Designing a minibinder against a thioredoxin domain-containing protein

The target is a thioredoxin domain-containing protein from Microbacteriaceae, and the sequence shown may be one domain of it.

Target sequence: MTVGRFLGTRPERGVPMSDPALVPGAALADAKVTTSDGRIVALSELLGGNPAVIHFMRTATCSACMAHGKVLGKLAEQGRLGTARVVFLTAGGAADAAQVEKVLTPPVAVAAVGADHSAFGLKRSGQFQQSATIVVDSDMVVRQATLAAMPHKSFDRVATIAAIDGMAAA

The starting binder is a helical protein of 86 residues: DRERREFRRLARESRRFRRLLLRGMREYARKHGLGEDLREFERSLRRAERGEGDEEPLATFVFDTMREDPEFERMFRRVMREYAAQ

Here is the predicted structure of the unmutated complex.
């Protein structure tokens, strides 16, 4: 990697070494995810070039996360999220995504990320997986993020809608 | 830091502290629909009691949650006061 001393070039300066990478302005990693039918696709493929609200579930059976998904699904149905897709990401594989899909139905899309959310910069402390809800624009740049150790605190409806509205006005 | 060290010690060593903490956690989890999180918390406390090292990730979880939620902090502070009162 070249250390940038040139105008407008700085190496890895937007990615905190000790904190989650999910902060406004950061590029969300375009990691591979697994759909409930076993297909492995890049996250960007699920987003289809649209903005998104992405929730990183604490676990595939997290009831607080399911409640967030039901709120987000309803907001999407009501047109309150503009063109943004709603994606729920769980640890595990296709079977875990399928379990989540029993509760969260379209317009909420579901996929699995493997062992944990570390590809996206979320932390895990022992068995306690950090969860989050973020808003990304059509270039997968984070516009707003809510991270929490306890999953019922990992979604901020007001902040999420404000971020969506802010992107639409631009 | 001192408070985190004390939490880890009590989680490992004090059955009464663990009991008080778990009671507070059950009330909090019931209010917020966090049954799965409660079960994992209970399992981690049992592992800490058995000397399996879980007091460190438990401390991180508790102290992060206190920072994120004043209601959780009030519950935890009540637990600490009740423990200290005896």
């Amino acid at each position: 990697m070249t250390v940038g001393r040139f105008l407008g070039t700085r190496p890895e300066r937007g990615v905190p070494m000790s904190d989650p990478a999910l902060v406004p302005g950061a590029a969300l990693a375009d990691a591979k995810v697994t759909t409930s039918d076993g297909r492995i696709v890049a996250l960007s493929e699920l987003l289809g070039g649209n903005p998104a609200v992405i929730h990183f579930m604490r676990t595939a059976t997290c009831s607080a996360c399911m409640a967030h998904g039901k709120v987000l699904g309803k907001l999407a149905e009501q047109g309150r999220l503009g063109t943004a897709r709603v994606v729920f990401l769980t640890a595990g594989g296709a079977a875990d995504a399928a379990q989540v899909e029993k509760v969260l139905t379209p317009p909420v899309a579901v996929a699995a990320v493997g062992a944990d959310h570390s590809a996206f910069g979320l932390k895990r402390s022992g068995q306690f997986q950090q969860s989050a809800t973020i808003v990304v624009d059509s270039d997968m740049v984070v516009r707003q993020a809510t991270l929490a150790a306890m999953p019922h605190k990992s979604f901020d409806r007001v902040a999420t809608i404000a971020a969506i509205d802010g992107m639409a006005a631009a | 830091d001192r408070e985190r060290r004390e939490f880890r010690r009590l989680a490992r060593e004090s059955r009464r502290f663990r009991r008080l903490l778990l009671r507070g956690m059950r009330e909090y989890a019931r209010k917020h629909g966090l049954g799965e999180d409660l079960r994992e918390f209970e399992r981690s406390l049992r592992r800490a009691e058995r000397g399996e090292g879980d007091e460190e990730p438990l401390a991180t979880f508790v102290f992060d949650t206190m920072r994120e939620d004043p209601e959780f902090e009030r519950m935890f502070r009540r637990v600490m006061r009740e423990y200290a009162a005896q």

The site consists largely of loops. Target F128 and M150 offer nonpolar surface, with A148, A149 and P151 alongside, while target R58, T59, T61, S125, Q127, H152 and K153 supply polar and charged groups. The binder meets it mainly with helices 2, 3 and 4.

All structures and binding effects here are computational predictions, not measurements. Each variant changes the incumbent, the best design so far, and is compared with it.

Variant 1. P57A replaces a helix 4 proline that rests against target S125 and G126. The predicted binding outcome is a wash, so the starting design remains the incumbent. A57 touches target S125 and F128, and binder E40 gains a salt bridge to target R58. The proline ring seems dispensable, and a new ion pair need not bring a net gain.

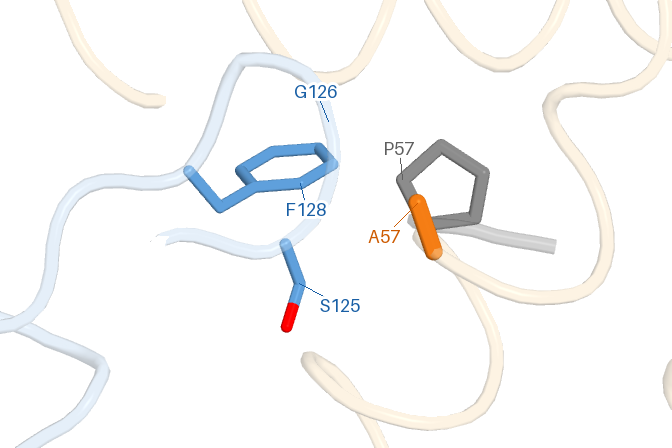
P57A beside target S125, G126 and F128, with the old side chain gray, the new one orange and target residues blue. In every panel, a dashed line is a polar contact in that particular model; some don't hold up in repeat predictions, and the text doesn't count them.

Variant 2. D37M removes a helix 3 aspartate that forms a salt bridge with target R58 and touches target M150 and P151. Think of it as a predicted downgrade to binding. The binder docks differently, with M37 only grazing target A149 and M150. Losing the charge pair without good packing in return may be the cost.

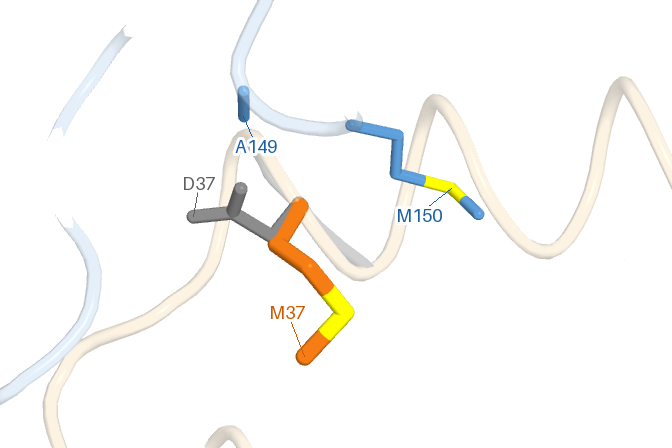
D37M near target A149 and M150, with the old binder laid onto the new pose.

Variant 3. H32Q changes a helix 2 histidine that lies against target H152. The way I read the prediction, this is a large loss for binding. The binder adopts another pose, in which Q32 merely brushes target S125, G126 and Q127. A flexible amide is probably a poor substitute for a flat ring against target H152.

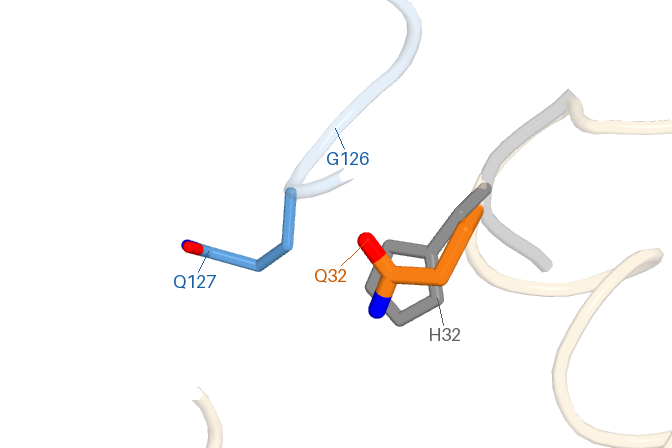
H32Q near target G126 and Q127, with the old binder laid onto the new pose.

Variant 4. T65F+E68W puts two aromatics on helix 4. Binder T65 touches target M150, while binder E68 lies along target A148 and A149 and hydrogen-bonds to the A149 backbone. The computed call on binding is strongly unfavorable. No reliable complex emerges. Crowding and the loss of that hydrogen bond are plausible causes, but the two changes cannot be separated.

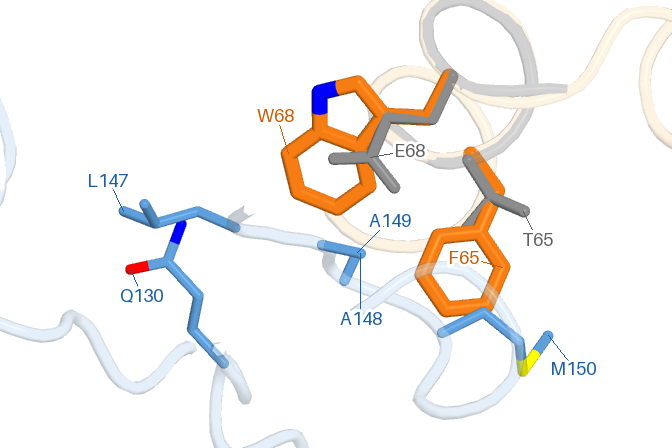
T65F+E68W, laid onto the earlier design's pose, with target Q130 and L147 through M150.

Variant 5. E36Y+E68Y replaces two glutamates. Binder E36, on helix 3, hydrogen-bonds to target T59, T61 and the C62 backbone, and binder E68 to the target A149 backbone. The pair produces much looser predicted binding. The binder's placement is uncertain, perhaps because tyrosines cannot reproduce the carboxylates' hydrogen bonds.

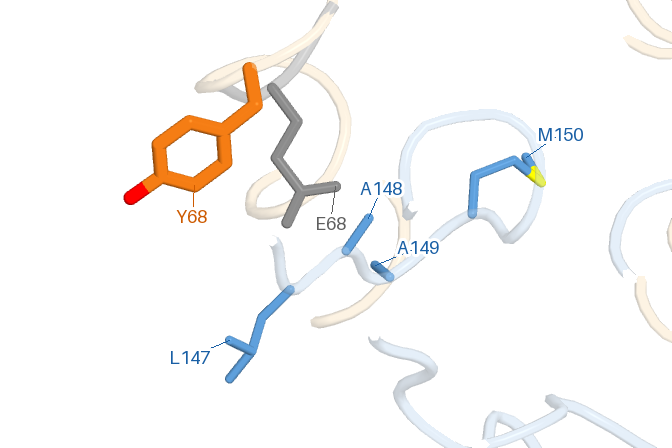
E68Y, laid onto the earlier design's pose, beside target L147 through M150.

Variant 6. D37H+E68L alters the binder's partners for target R58 and the target A149 backbone. Against the incumbent, the modelled binding outcome is a heavy loss. There is no trustworthy pose to inspect. Histidine lacks the negative charge and a leucine side chain cannot hydrogen-bond, so either change could contribute.

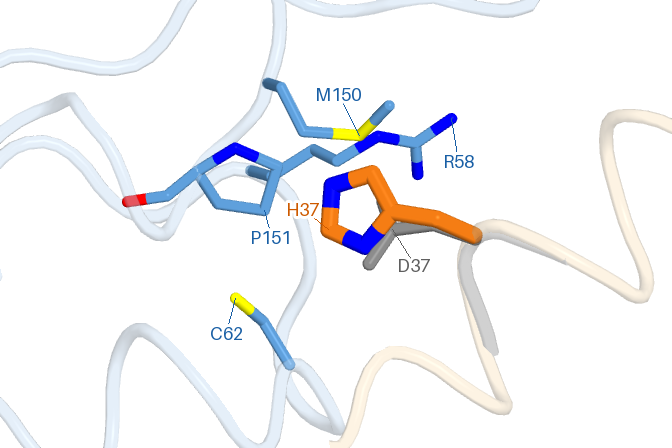
D37H, laid onto the earlier design's pose, with target R58, C62, M150 and P151.

Variant 7. D37Y+T65M enlarges the aspartate paired with target R58 and the threonine touching target M150. Think of the pair as an expected downgrade to binding. Y37 contacts target R58, F128, M150 and P151 and hydrogen-bonds to the A149 backbone, while M65 meets target A149 and M150. However, the pose shifts and binder L34 loses target P151. The added bulk may gain contacts at the expense of overall fit.

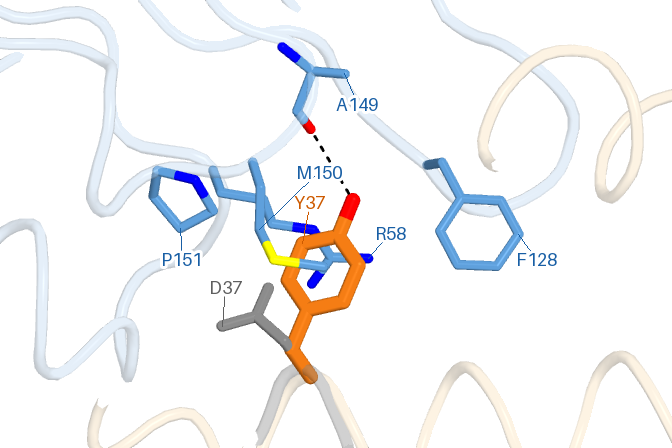
D37Y among target R58, F128, A149, M150 and P151.

Variant 8. D37N+D69W changes the aspartate facing target R58 and a loop aspartate touching target K153. As I read it, this is a large predicted loss for binding. The complex cannot be modelled with confidence. Both changes remove an acid beside a basic target residue, which may explain the result, though tryptophan's size could also matter.

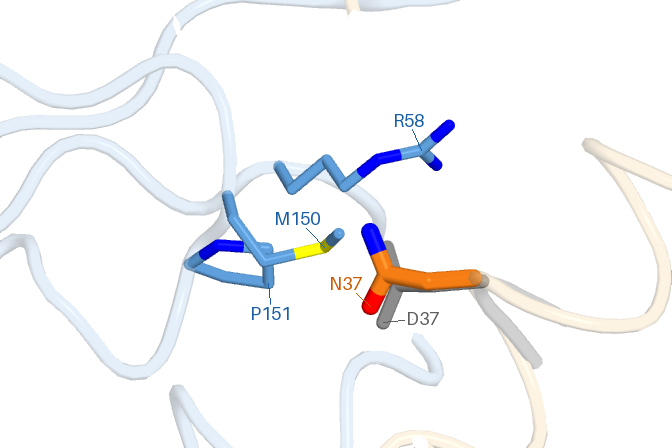
D37N, laid onto the earlier design's pose, with target R58, M150 and P151.

Variant 9. H32E+L58T changes the histidine against target H152 and a helix 4 leucine against target F128. The call on predicted binding is strongly unfavorable. E32 still reaches target H152, but T58 hardly meets target F128, and binder L34 loses target P151. New hydrogen bonds from binder E40 and R47 to target Q127 apparently cannot make up for losing the ring and the leucine together.

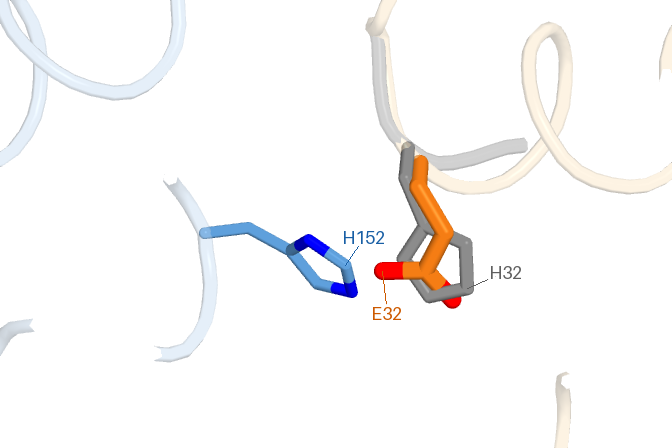
H32E beside target H152, with the old binder laid onto the new pose.

Variant 10. F41V shrinks a helix 3 phenylalanine that only skims target F128. Compared with the incumbent, it produces tighter predicted binding, and this variant becomes the incumbent. V41 sits properly against target F128, while binder D37 loses its packing with target R58 but keeps the salt bridge. The smaller side chain probably lets the target's ring settle between binder helices 3 and 4.

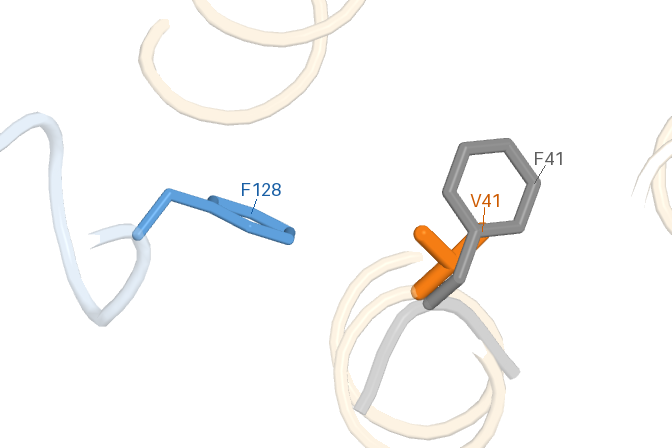
F41V beside target F128.

Variant 11. D37L+E40L replaces two helix 3 acids, the first paired with target R58 and the second touching target Q127 and F128. The computed binding outcome is a wash, and the changes are not kept. L37 contacts target R58, F128 and M150, and L40 retains its predecessor's partners. Salt bridges appear from binder E36 to target R58 and from binder D69 to target K153. Position 37 can evidently lose its charge, perhaps when nonpolar packing and another acid compensate.

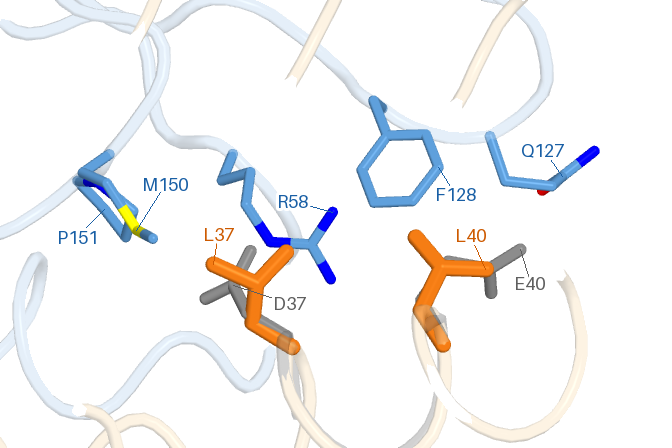
D37L+E40L with target R58, Q127, F128, M150 and P151.

Variant 12. F61Y adds a hydroxyl to the helix 4 ring that contacts target F128, A149 and M150. Think of it as a severe downgrade to predicted binding. Y61 keeps those neighbors, but binder D37 loses target M150 and P151. The likely problem is a polar group, and extra length, in a close nonpolar space.

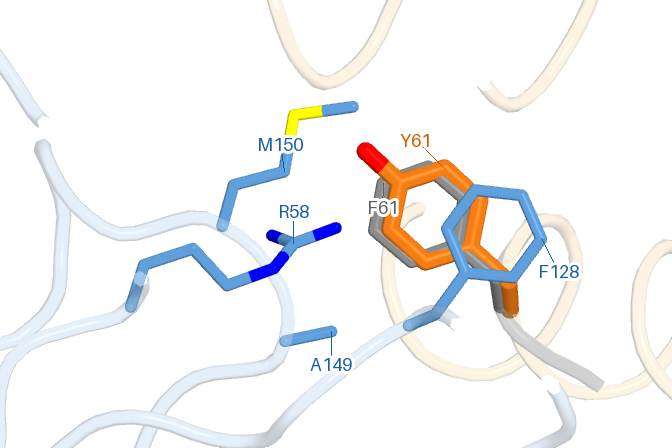
F61Y with target R58, F128, A149 and M150.

Variant 13. T65I+D69L makes the residues touching target M150 and K153, respectively, more hydrophobic. The way I see the prediction, it is a major loss for binding. No dependable pose is found. Extra bulk at binder position 65 or the missing acid beside target K153 could be responsible.

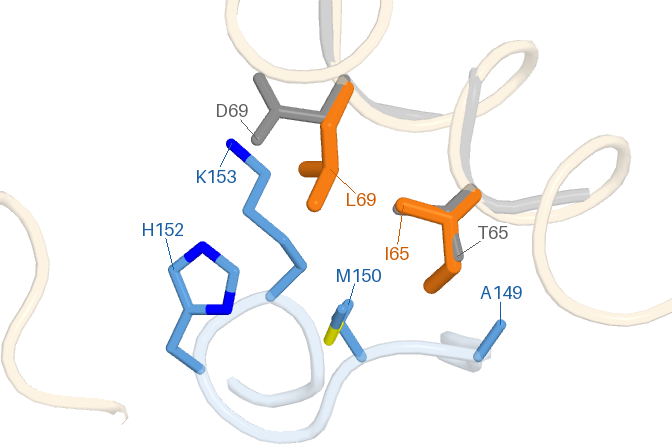
T65I+D69L, laid onto the earlier design's pose, with target A149, M150, H152 and K153.

Variant 14. L58A+F72Q changes the leucine against target F128 and a helix 5 phenylalanine against target M150. The modelled effect on binding is judged strongly unfavorable. The binder has no convincing placement. The pair strips nonpolar cover from both target side chains and may also weaken the binder's own core.

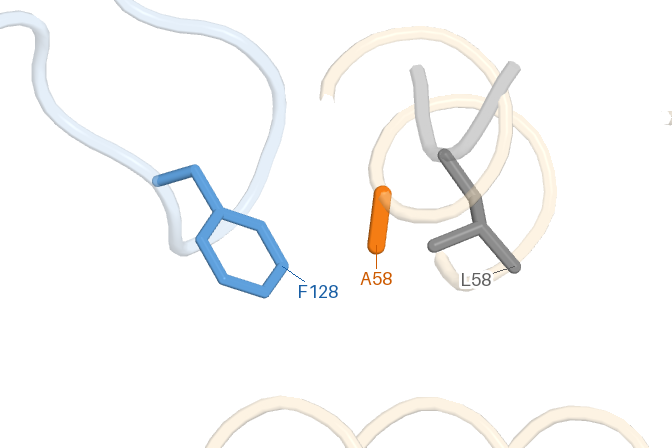
L58A beside target F128.

Variant 15. E68Y, now on its own, replaces the glutamate that lies along target A148 and A149 and bonds to the A149 backbone. It produces far looser predicted binding. The pose shifts, and Y68 instead touches target P16 and hydrogen-bonds to the target M17 backbone. The glutamate probably helps hold helix 4 in register, which would also fit variants 4, 5 and 6.

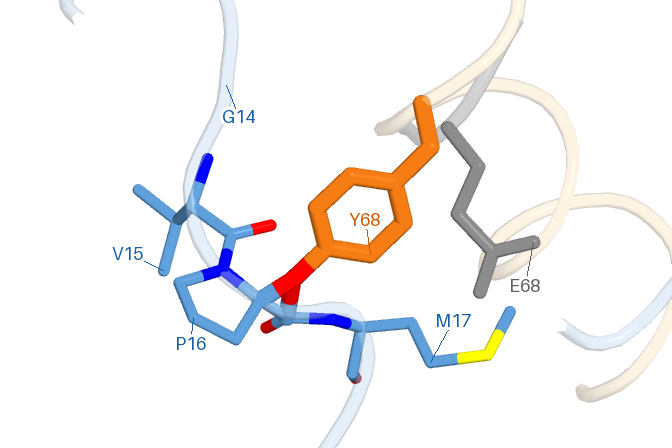
E68Y near target G14, V15, P16 and M17, with the old binder laid onto the new pose.

Variant 16. P57A+F61L changes the proline beside target S125 and G126 and the ring contacting target F128, A149 and M150. The predicted binding outcome is a gain, and both changes join F41V in the incumbent. A57 meets target S125 and F128, and L61 keeps the ring's partners. Binder E40 gains a salt bridge to target R58 and a backbone hydrogen bond with target Q127, while binder E36 loses packing with target T61 and binder D37 with target M150. The earlier neutral result for P57A hints that the smaller leucine fits better, but F61L is never tested alone.

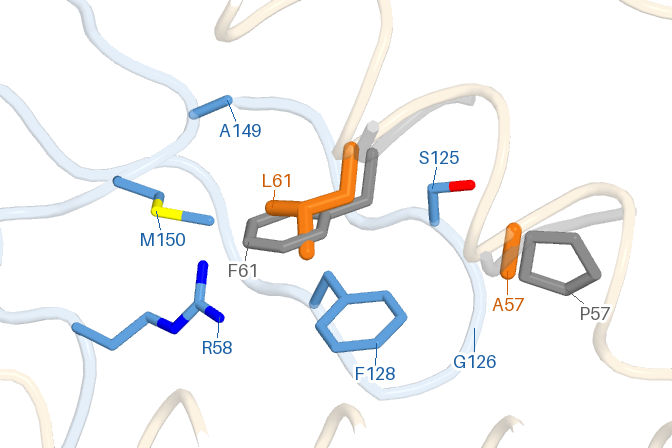
P57A+F61L with target R58, S125, G126, F128, A149 and M150.

Variant 17. T60N changes a helix 4 threonine touching target S125. Think of it as neutral for predicted binding, so T60 stays. N60 keeps the contact and adds a hydrogen bond to target S125. That bond may simply replace one to water.

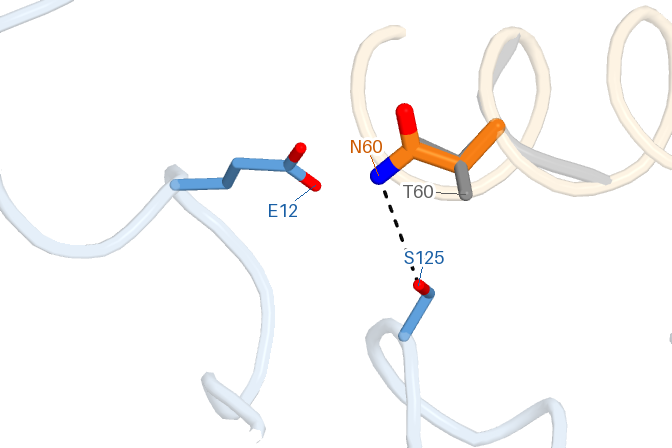
T60N with target E12 and S125, the old binder laid onto the new pose.

Variant 18. D37E+T65A lengthens the acid that pairs with target R58 and touches target P151, and trims the threonine against target M150. I read the prediction as a gain for binding, and both changes are kept. E37 retains its contacts and adds packing against target R58, while A65 still touches target M150. Binder E36 gains a salt bridge to target R58, and binder R43 a hydrogen bond to target Q127. Longer reach and less crowding may both help, though neither change is isolated.

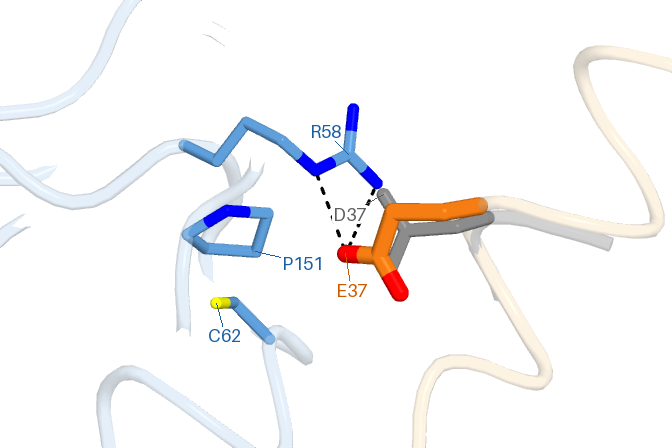
D37E with target R58, C62 and P151.

The overall best design carries D37E+F41V+P57A+F61L+T65A. It is predicted to bind far better than the start, and its interface is modelled with confidence.

Final sequence: DRERREFRRLARESRRFRRLLLRGMREYARKHGLGEELREVERSLRRAERGEGDEEALATLVFDAMREDPEFERMFRRVMREYAAQ

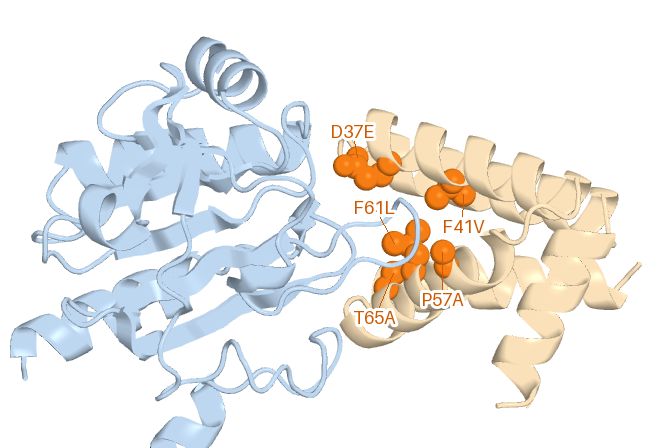
The final complex, with the target pale blue, the binder pale orange and the side chains that differ from the start as orange spheres.

The predictions favor compact nonpolar side chains around target F128 and M150. Binder V41, A57, L58 and L61 surround target F128, while binder L61, A65 and F72 cover target M150. They argue against tyrosine at binder position 61. Every variant that enlarges position 65 or gives up L58 or F72 also fares worse, although each includes another change.

Around that center, the predictions favor acids. Binder E36, E37 and E40 pair with target R58, though leucines at 37 and 40 together are tolerated. Binder E36 also hydrogen-bonds to target T59 and T61, binder E68 holds the target A149 backbone, and binder D69 sits beside target K153. Target H152 is met by binder Y28, L34 and H32, where the histidine ring appears worth keeping. The main things to avoid are replacing binder H32 or E68, adding bulk near target M150, and assuming that an extra contact improves the fit.